How does an antibody grip a site that mixes greasy side chains, exposed backbone and positive charge? That was the problem posed by this PDC sensor domain-containing protein from Brevibacillus, where a loop of prolines, alanine, glycine and isoleucines lay near aromatic residues and a pair of arginines.

Target sequence: MITSPPELLQSISQAWMEETDELEAVWLNQTNGDFLHSLPPAGIINAKRRPWFAGALQDELYISAPYVSAITKRPCVTISILLKDSDGTPQGILGTDIRCHMI

Starting antibody Fv: VH: EVQLVESGGGLVQPGGSLRLSCAASGFTFSDYAIHWVRQAPGKGLEWVAVVDGRSGGTNYADSVKGRFTISADTSKNTAYLQMNSLRAEDTAVYYCSRSPIFIGDYLDYWGQGTLVTVSS VL: DIQMTQSPSSLSASVGDRVTITCRASQDTYTYPAWYQQKPGKAPKLLIYSDDNLQSGVPSRFSGSRSGTDFTLTISSLQPEDFATYYCQQFDEKTYIFTFGQGTKVEIK

This is the structural model for those sequences.
Amino acid sequence: MITSPPELLQSISQAWMEETDELEAVWLNQTNGDFLHSLPPAGIINAKRRPWFAGALQDELYISAPYVSAITKRPCVTISILLKDSDGTPQGILGTDIRCHMI
Amino acid sequence: EVQLVESGGGLVQPGGSLRLSCAASGFTFSDYAIHWVRQAPGKGLEWVAVVDGRSGGTNYADSVKGRFTISADTSKNTAYLQMNSLRAEDTAVYYCSRSPIFIGDYLDYWGQGTLVTVSS
Amino acid sequence: DIQMTQSPSSLSASVGDRVTITCRASQDTYTYPAWYQQKPGKAPKLLIYSDDNLQSGVPSRFSGSRSGTDFTLTISSLQPEDFATYYCQQFDEKTYIFTFGQGTKVEIK
């Protein structure tokens, strides 16, 4: 279970997005799928049905195929990773949406 | 308090044009997408268009593609729907609504609507 | 495009009845359906999002459930203020298109 203060998670994610132009979203889920943090704020409470959540939980790393966003019309990819403690116990899922530069 | 206020509805002849506005307040505009949803008299809800408040990206229902243009002015927290080549079947109450731009599966707040009547 | 087939189109019920409205999506988009209530002359209002989460201010007699691509809105004990039209809605993230069911009018018996 991730227990970081919400203010710290907001500060780190906001700094990361400001420093990395291609980073369009960053979020953190508990292992049950509940959102702990999201920037921009997530519209749903739990992501257990999403391929990027299930894929990272099962395989530790999920990378979507490159896709063209239906709204921005730009290529992008979703990447998520399983976060584990030093004993290998799952603690959460860190996810990102990354805009691609190339055609 | 979240508010969405539509304006610009009225009577217009077929083939005419009309511009609707949706003034938004009480939330961070760049965290949301603004939608137009219409309802013809006695009929159900029909999604029309969306503009992403962060990127300005847009999408449209097939029934309006090529005739309607949605846009956003982030400095005014306002979305617009430019409606051209209007037809009788475009007669409806037009609602403005919003969804989160990230995992936005639903429309959580709605304006009161503005009536557009397309009639000879 | 994803089609949403909502049934029934109308129903009559008495105060205190259990009411069930069903919506079927033509395919699974891995998103959660939403449910809306609309009273005559008023804008729709969100009832349920993310499967079975109630929007703020929505009474606990409303609930949502899912089985595959079949979604159900249940009103456990119908109240006088619940006589309205109900819509389901699906989002297709791949195409960025929102689709509503045709609506279910709930009338007093």

The structures and the shifts in binding described here were all computed, and none was measured. Numbering runs sequentially along each chain, without an antibody numbering scheme, and binder residues are marked heavy or light. Each design was compared with the parent, meaning the best design up to that point.

The heavy p.Asn59Phe variant was predicted to leave the antibody far less able to bind. In CDR-H2, the asparagine had only grazed target Ala70, Ile71 and Lys73. With phenylalanine, the complex could not be modelled reliably, so it is only a guess that this edge lacked room for a rigid ring.

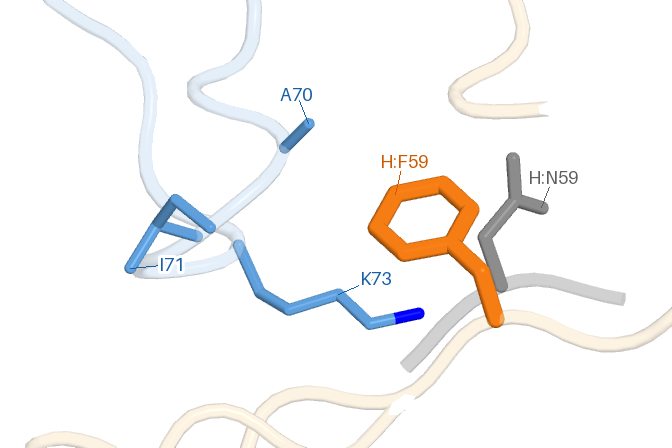
Heavy p.Asn59Phe, with the old side chain in gray, the new one in orange and target Ala70, Ile71 and Lys73 in blue. In every panel, a dashed line is a polar contact in that particular model; the description keeps to bonds found in a majority of the models.

Heavy p.Tyr106His looked, in the model, like neither a better nor a worse binder than the parent. Either ring at this CDR-H3 position lay against target Gly43 and hydrogen-bonded to its backbone, so histidine apparently did the same job. Heavy Thr58 lost its backbone hydrogen bond with target Ile71, and the parent stayed.

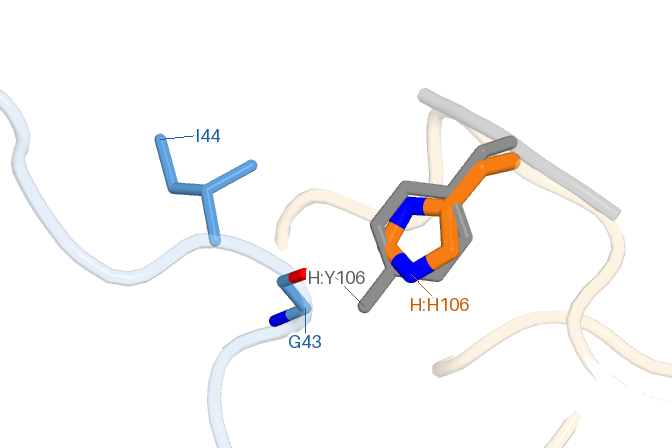
Heavy p.Tyr106His beside target Gly43 and Ile44.

The computed effect of heavy p.Phe102Ser on binding was negative. This CDR-H3 phenylalanine had nestled among target Ala25, Trp27, Phe35, Ser38, Pro40, Pro41 and Ala42, while its backbone hydrogen-bonded to that of Gly43. Serine gave no trustworthy pose, but it was probably too small to fill this largely hydrophobic pocket.

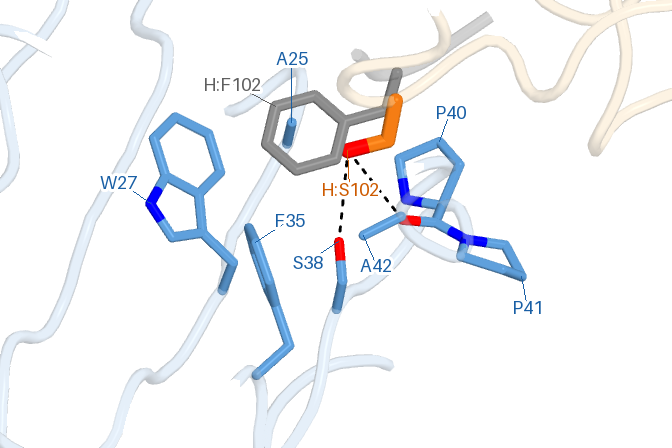
Heavy p.Phe102Ser among target Ala25, Trp27, Phe35, Ser38 and Pro40 to Ala42.

In terms of predicted binding, light p.Tyr30Phe was neither a gain nor a loss. The CDR-L1 tyrosine had brushed target Arg49 and Arg50, and phenylalanine made a hydrogen bond to Arg50 through its backbone. The hydroxyl seemed dispensable, but the change was not kept.

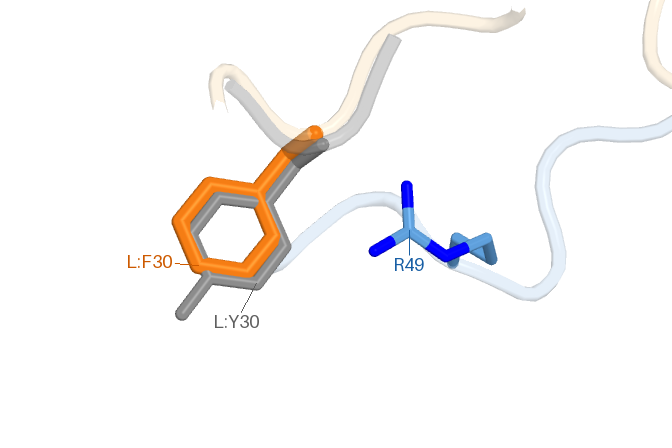
Light p.Tyr30Phe next to target Arg49.

With heavy p.Phe102His, modelled binding stayed put. Histidine kept the backbone bond with target Gly43 and covered a smaller patch, Trp27, Pro40 and Ala42, while adding hydrogen bonds to Ser38 and the Pro40 backbone. Heavy Ile103 also gained a backbone bond with target Gly43. These polar contacts may have offset the lost packing, and phenylalanine remained in place.

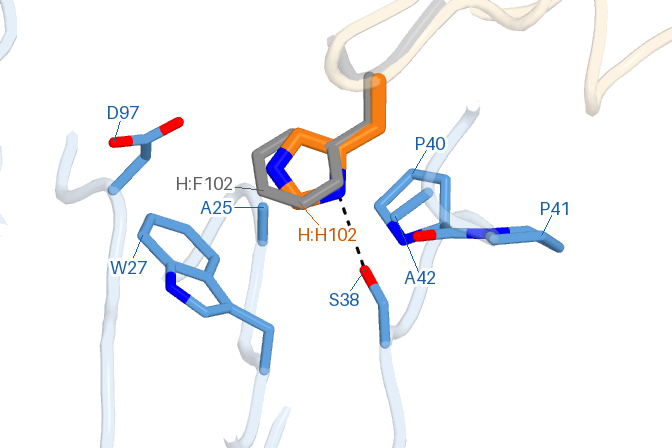
Heavy p.Phe102His with target residues including Trp27, Ser38, Pro40 and Ala42.

The heavy p.Pro100Tyr mutant was expected to bind more avidly than the parent. Proline in CDR-H3 had rested on target Gly43 alone, whereas tyrosine stretched across Pro41, Ala42 and Gly43, where the compact side chains plausibly let a flat ring lie close. Heavy Ile103 gained a backbone bond with target Gly43, although heavy Phe102 drew away from target Ser38 and Pro40. This design became the parent.

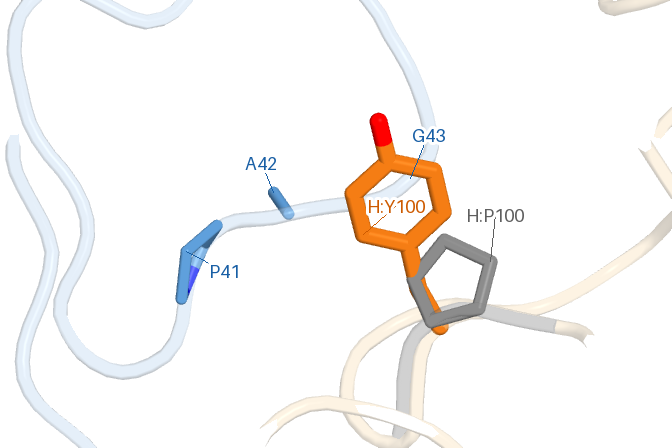
Heavy p.Pro100Tyr alongside target Pro41, Ala42 and Gly43.

Light p.Asp28Leu was predicted to leave the antibody about as able to bind as before. The CDR-L1 aspartate's salt bridge with target Arg49 disappeared, leucine found no lasting partner, and heavy Ile103 lost its bond with target Gly43. The bridge was perhaps worth little, as often happens when water competes for both charges. The change was not carried forward.

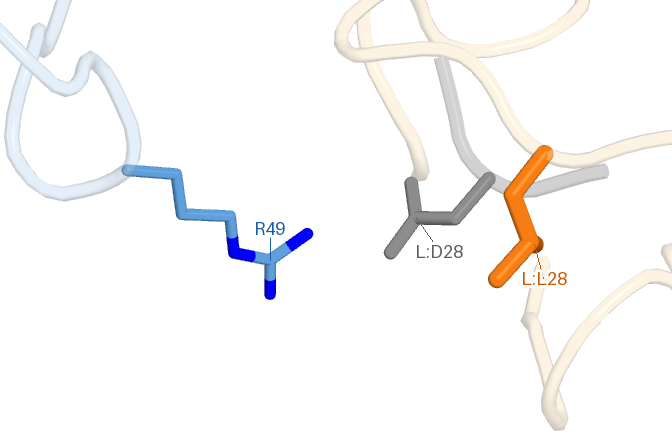
Light p.Asp28Leu near target Arg49.

Heavy p.Tyr100Ile looked like a worse binder than the parent in the prediction. Isoleucine still met target Pro41, Ala42 and Gly43, but contacts shifted elsewhere. Heavy Phe102 traded target Phe35 for Pro40 and Pro41, heavy Ile101 left target Pro40, and heavy Thr58 lost a backbone hydrogen bond to target Lys73. A branched side chain may have seated the loop less well than tyrosine, which was retained.

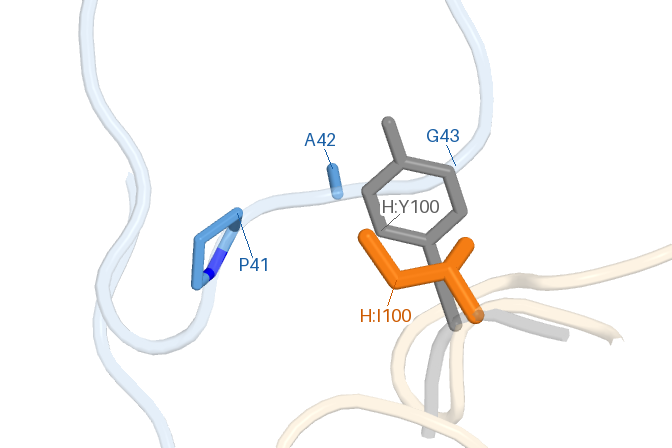
Heavy p.Tyr100Ile alongside target Pro41, Ala42 and Gly43.

The predicted effect of light p.Tyr32Phe + p.Asp51Tyr was strongly negative. Light Tyr32 in CDR-L1 had leaned on target Ile44 and Arg49 and hydrogen-bonded to the Asn46 backbone, while light Asp51 in CDR-L2 had just reached target Arg49. No dependable pose emerged for the variant. The missing hydroxyl, the lost negative charge or the added bulk could have been responsible, and the paired changes left that unresolved.

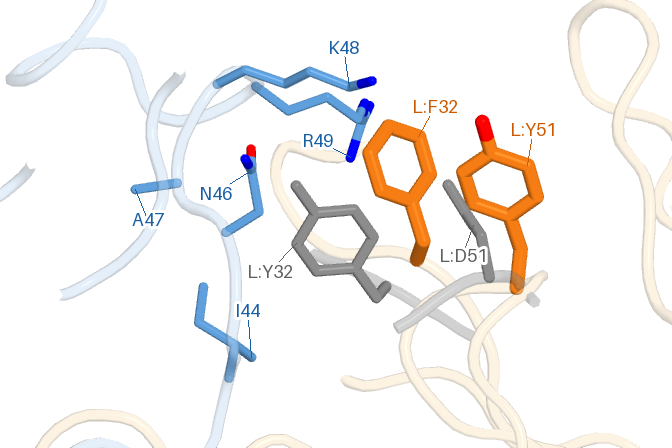
Light p.Tyr32Phe + p.Asp51Tyr laid onto the parent's pose, with target Ile44 and Asn46 to Arg49.

For computed binding, heavy p.Asn59Gln was neither a step forward nor a step back. Like asparagine, glutamine only skimmed target Ala70, Ile71 and Lys73, and heavy Phe102 picked up target Pro41. A longer, flexible amide apparently fitted where phenylalanine had not, but the parent was unchanged.

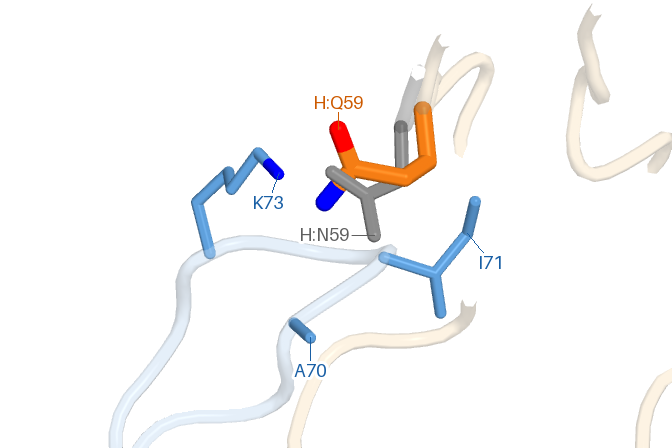
Heavy p.Asn59Gln facing target Ala70, Ile71 and Lys73.

When light p.Tyr30Phe was tried on the current parent, predicted binding again held steady. Here tyrosine had a backbone hydrogen bond to target Arg49, whereas phenylalanine made no persistent contact, and heavy Phe102 gained target Pro41. That bond seemed to count for little, and tyrosine stayed.

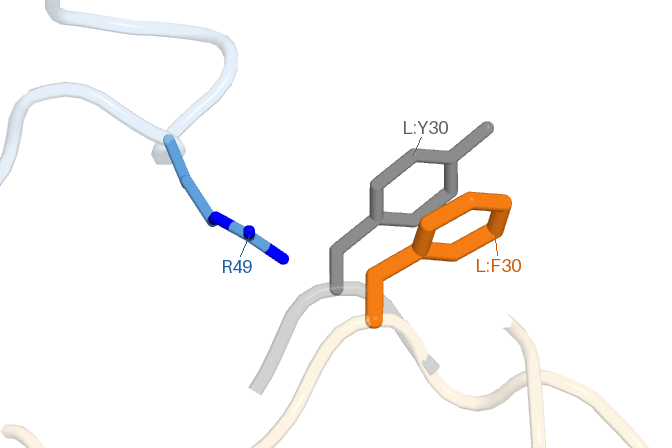
Light p.Tyr30Phe with target Arg49.

The heavy p.Val50Phe mutant was expected to bind less avidly than the parent. In CDR-H2, valine had scarcely reached target Ile71. Phenylalanine pressed against it, as did heavy Asp52, and heavy Phe102 gained target Pro41. However, heavy Thr58 lost its backbone bond to target Lys73. The larger ring may have displaced that part of the loop at a cost the extra packing did not repay.

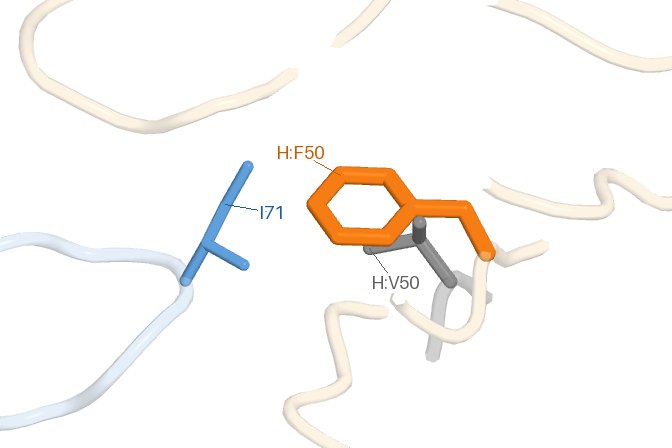
Heavy p.Val50Phe beside target Ile71.

Heavy p.Asp31Phe + light p.Tyr32Leu was predicted to leave the antibody better able to bind. In CDR-H1, aspartate had touched target Pro41, while phenylalanine covered Leu39, Pro40 and Pro41, a nonpolar stretch likely to suit a ring better than a carboxylate. Light Leu32 stayed against target Arg49 but gave up the tyrosine's contacts with Ile44 and Asn46, and heavy Ile103 lost its backbone bond with target Gly43. Neither change was tested alone, so the credit belongs to the pair, and both went into the new parent.

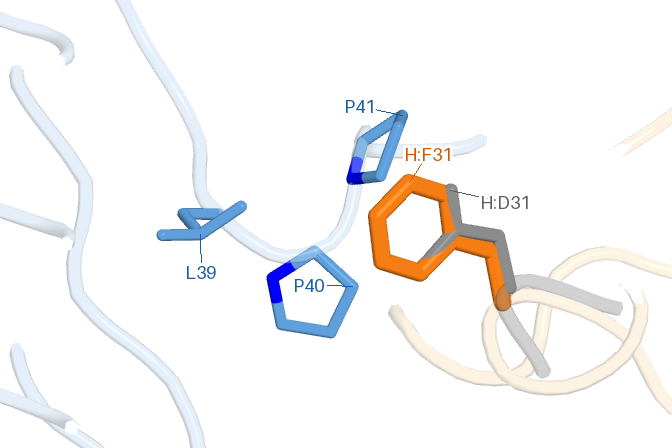
Heavy p.Asp31Phe with target Leu39, Pro40 and Pro41.

Heavy p.Tyr106His, made on this background, looked like a better binder in the model. Histidine stayed against target Gly43 but lacked the tyrosine's hydrogen bond to it. Meanwhile heavy Ile103 regained its backbone bond with that glycine, and heavy Phe102 reached target Ala25. Since the same change had been neutral earlier, the smaller ring may have helped CDR-H3 settle only after the intervening changes. It was carried forward.

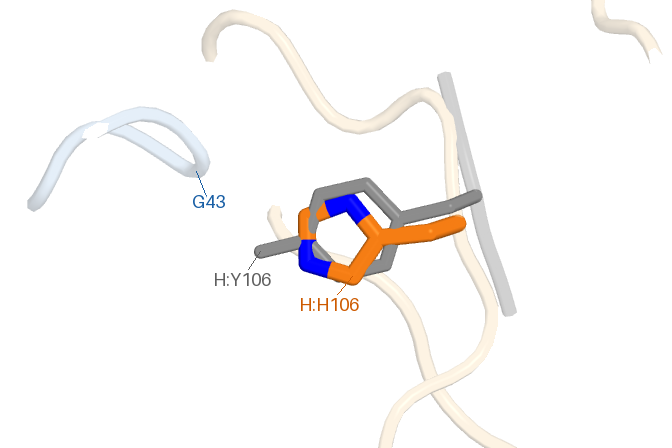
Heavy p.Tyr106His next to target Gly43.

The modelled effect of heavy p.Ile103Leu on binding was positive. Leucine kept this CDR-H3 position against target Ile44 and added Phe35, which heavy Phe102 released. The position's backbone bond with target Gly43 disappeared, while heavy Thr58 recovered its bond to target Lys73. Moving the branch one carbon outward probably fitted this hydrophobic patch better, and the design became the parent.

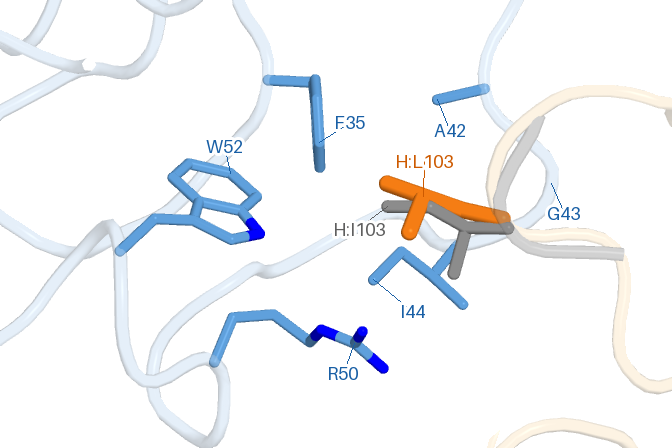
Heavy p.Ile103Leu with target residues including Phe35, Gly43, Ile44 and Trp52.

In terms of predicted binding, heavy p.Phe102Leu + light p.Glu93Trp was a step backward. Heavy Leu102 kept the phenylalanine's partners and added target Pro41. In CDR-L3, light Glu93 had formed a salt bridge with target Arg50, whereas tryptophan lay against Tyr67. Losing the pocket's ring, the bridge or both could explain the drop, and neither change was kept.

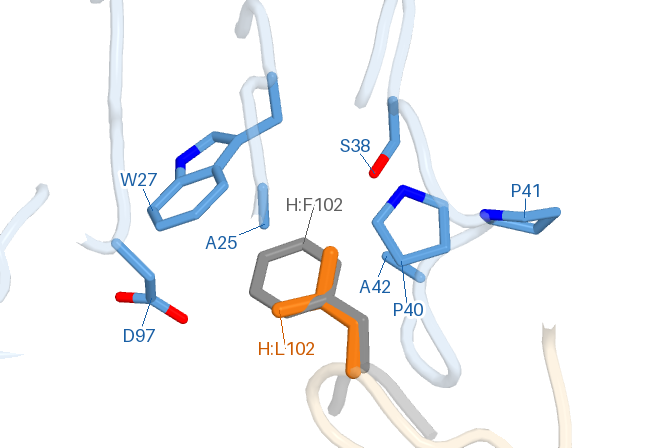
Heavy p.Phe102Leu with target residues including Ala25, Trp27 and Pro40 to Ala42.

The best design overall carried heavy p.Asp31Phe + p.Pro100Tyr + p.Ile103Leu + p.Tyr106His together with light p.Tyr32Leu. It was predicted to bind far better than the starting antibody, and its interface was modelled with confidence.

Final sequence: VH: EVQLVESGGGLVQPGGSLRLSCAASGFTFSFYAIHWVRQAPGKGLEWVAVVDGRSGGTNYADSVKGRFTISADTSKNTAYLQMNSLRAEDTAVYYCSRSYIFLGDHLDYWGQGTLVTVSS VL: DIQMTQSPSSLSASVGDRVTITCRASQDTYTLPAWYQQKPGKAPKLLIYSDDNLQSGVPSRFSGSRSGTDFTLTISSLQPEDFATYYCQQFDEKTYIFTFGQGTKVEIK

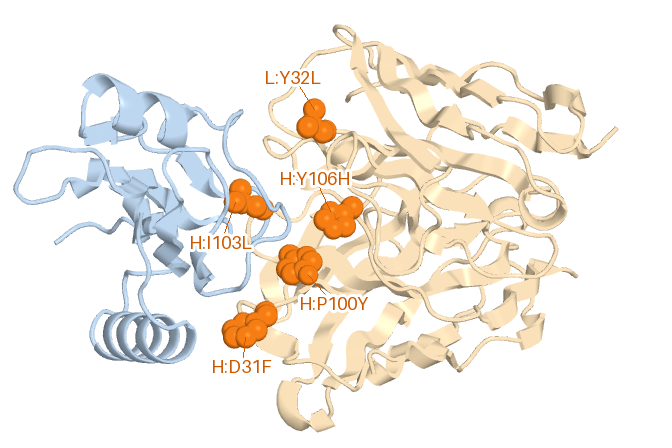
The whole final complex, with the target in pale blue, the binder in pale orange and the side chains that differ from the start as orange spheres.

Taken together, the predictions favored a close, mostly nonpolar fit over target Leu39 to Ile44, supplied chiefly by CDR-H3. They preferred tyrosine to proline or isoleucine at heavy 100, a ring at heavy 102 (phenylalanine or histidine) beside target Trp27, and leucine at heavy 103 against target Phe35 and Ile44. Histidine at heavy 106 was favored only in the later background, and heavy Phe31 was favored as a pair with light Leu32.

Around that core, the best model kept heavy Thr58 bonded to target Lys73, light Tyr96 against target Ala70 and Ile71, and light Glu93 paired with target Arg50, whereas the salt bridge from light Asp28 appeared optional. The predictions argued against serine at heavy 102, phenylalanine at heavy 50 or 59, and the combinations light p.Tyr32Phe + p.Asp51Tyr and heavy p.Phe102Leu + light p.Glu93Trp. They favored designs with new rings along the target's Pro40 to Gly43 loop, and more modest side chains where CDR-H2 faced target Ile71.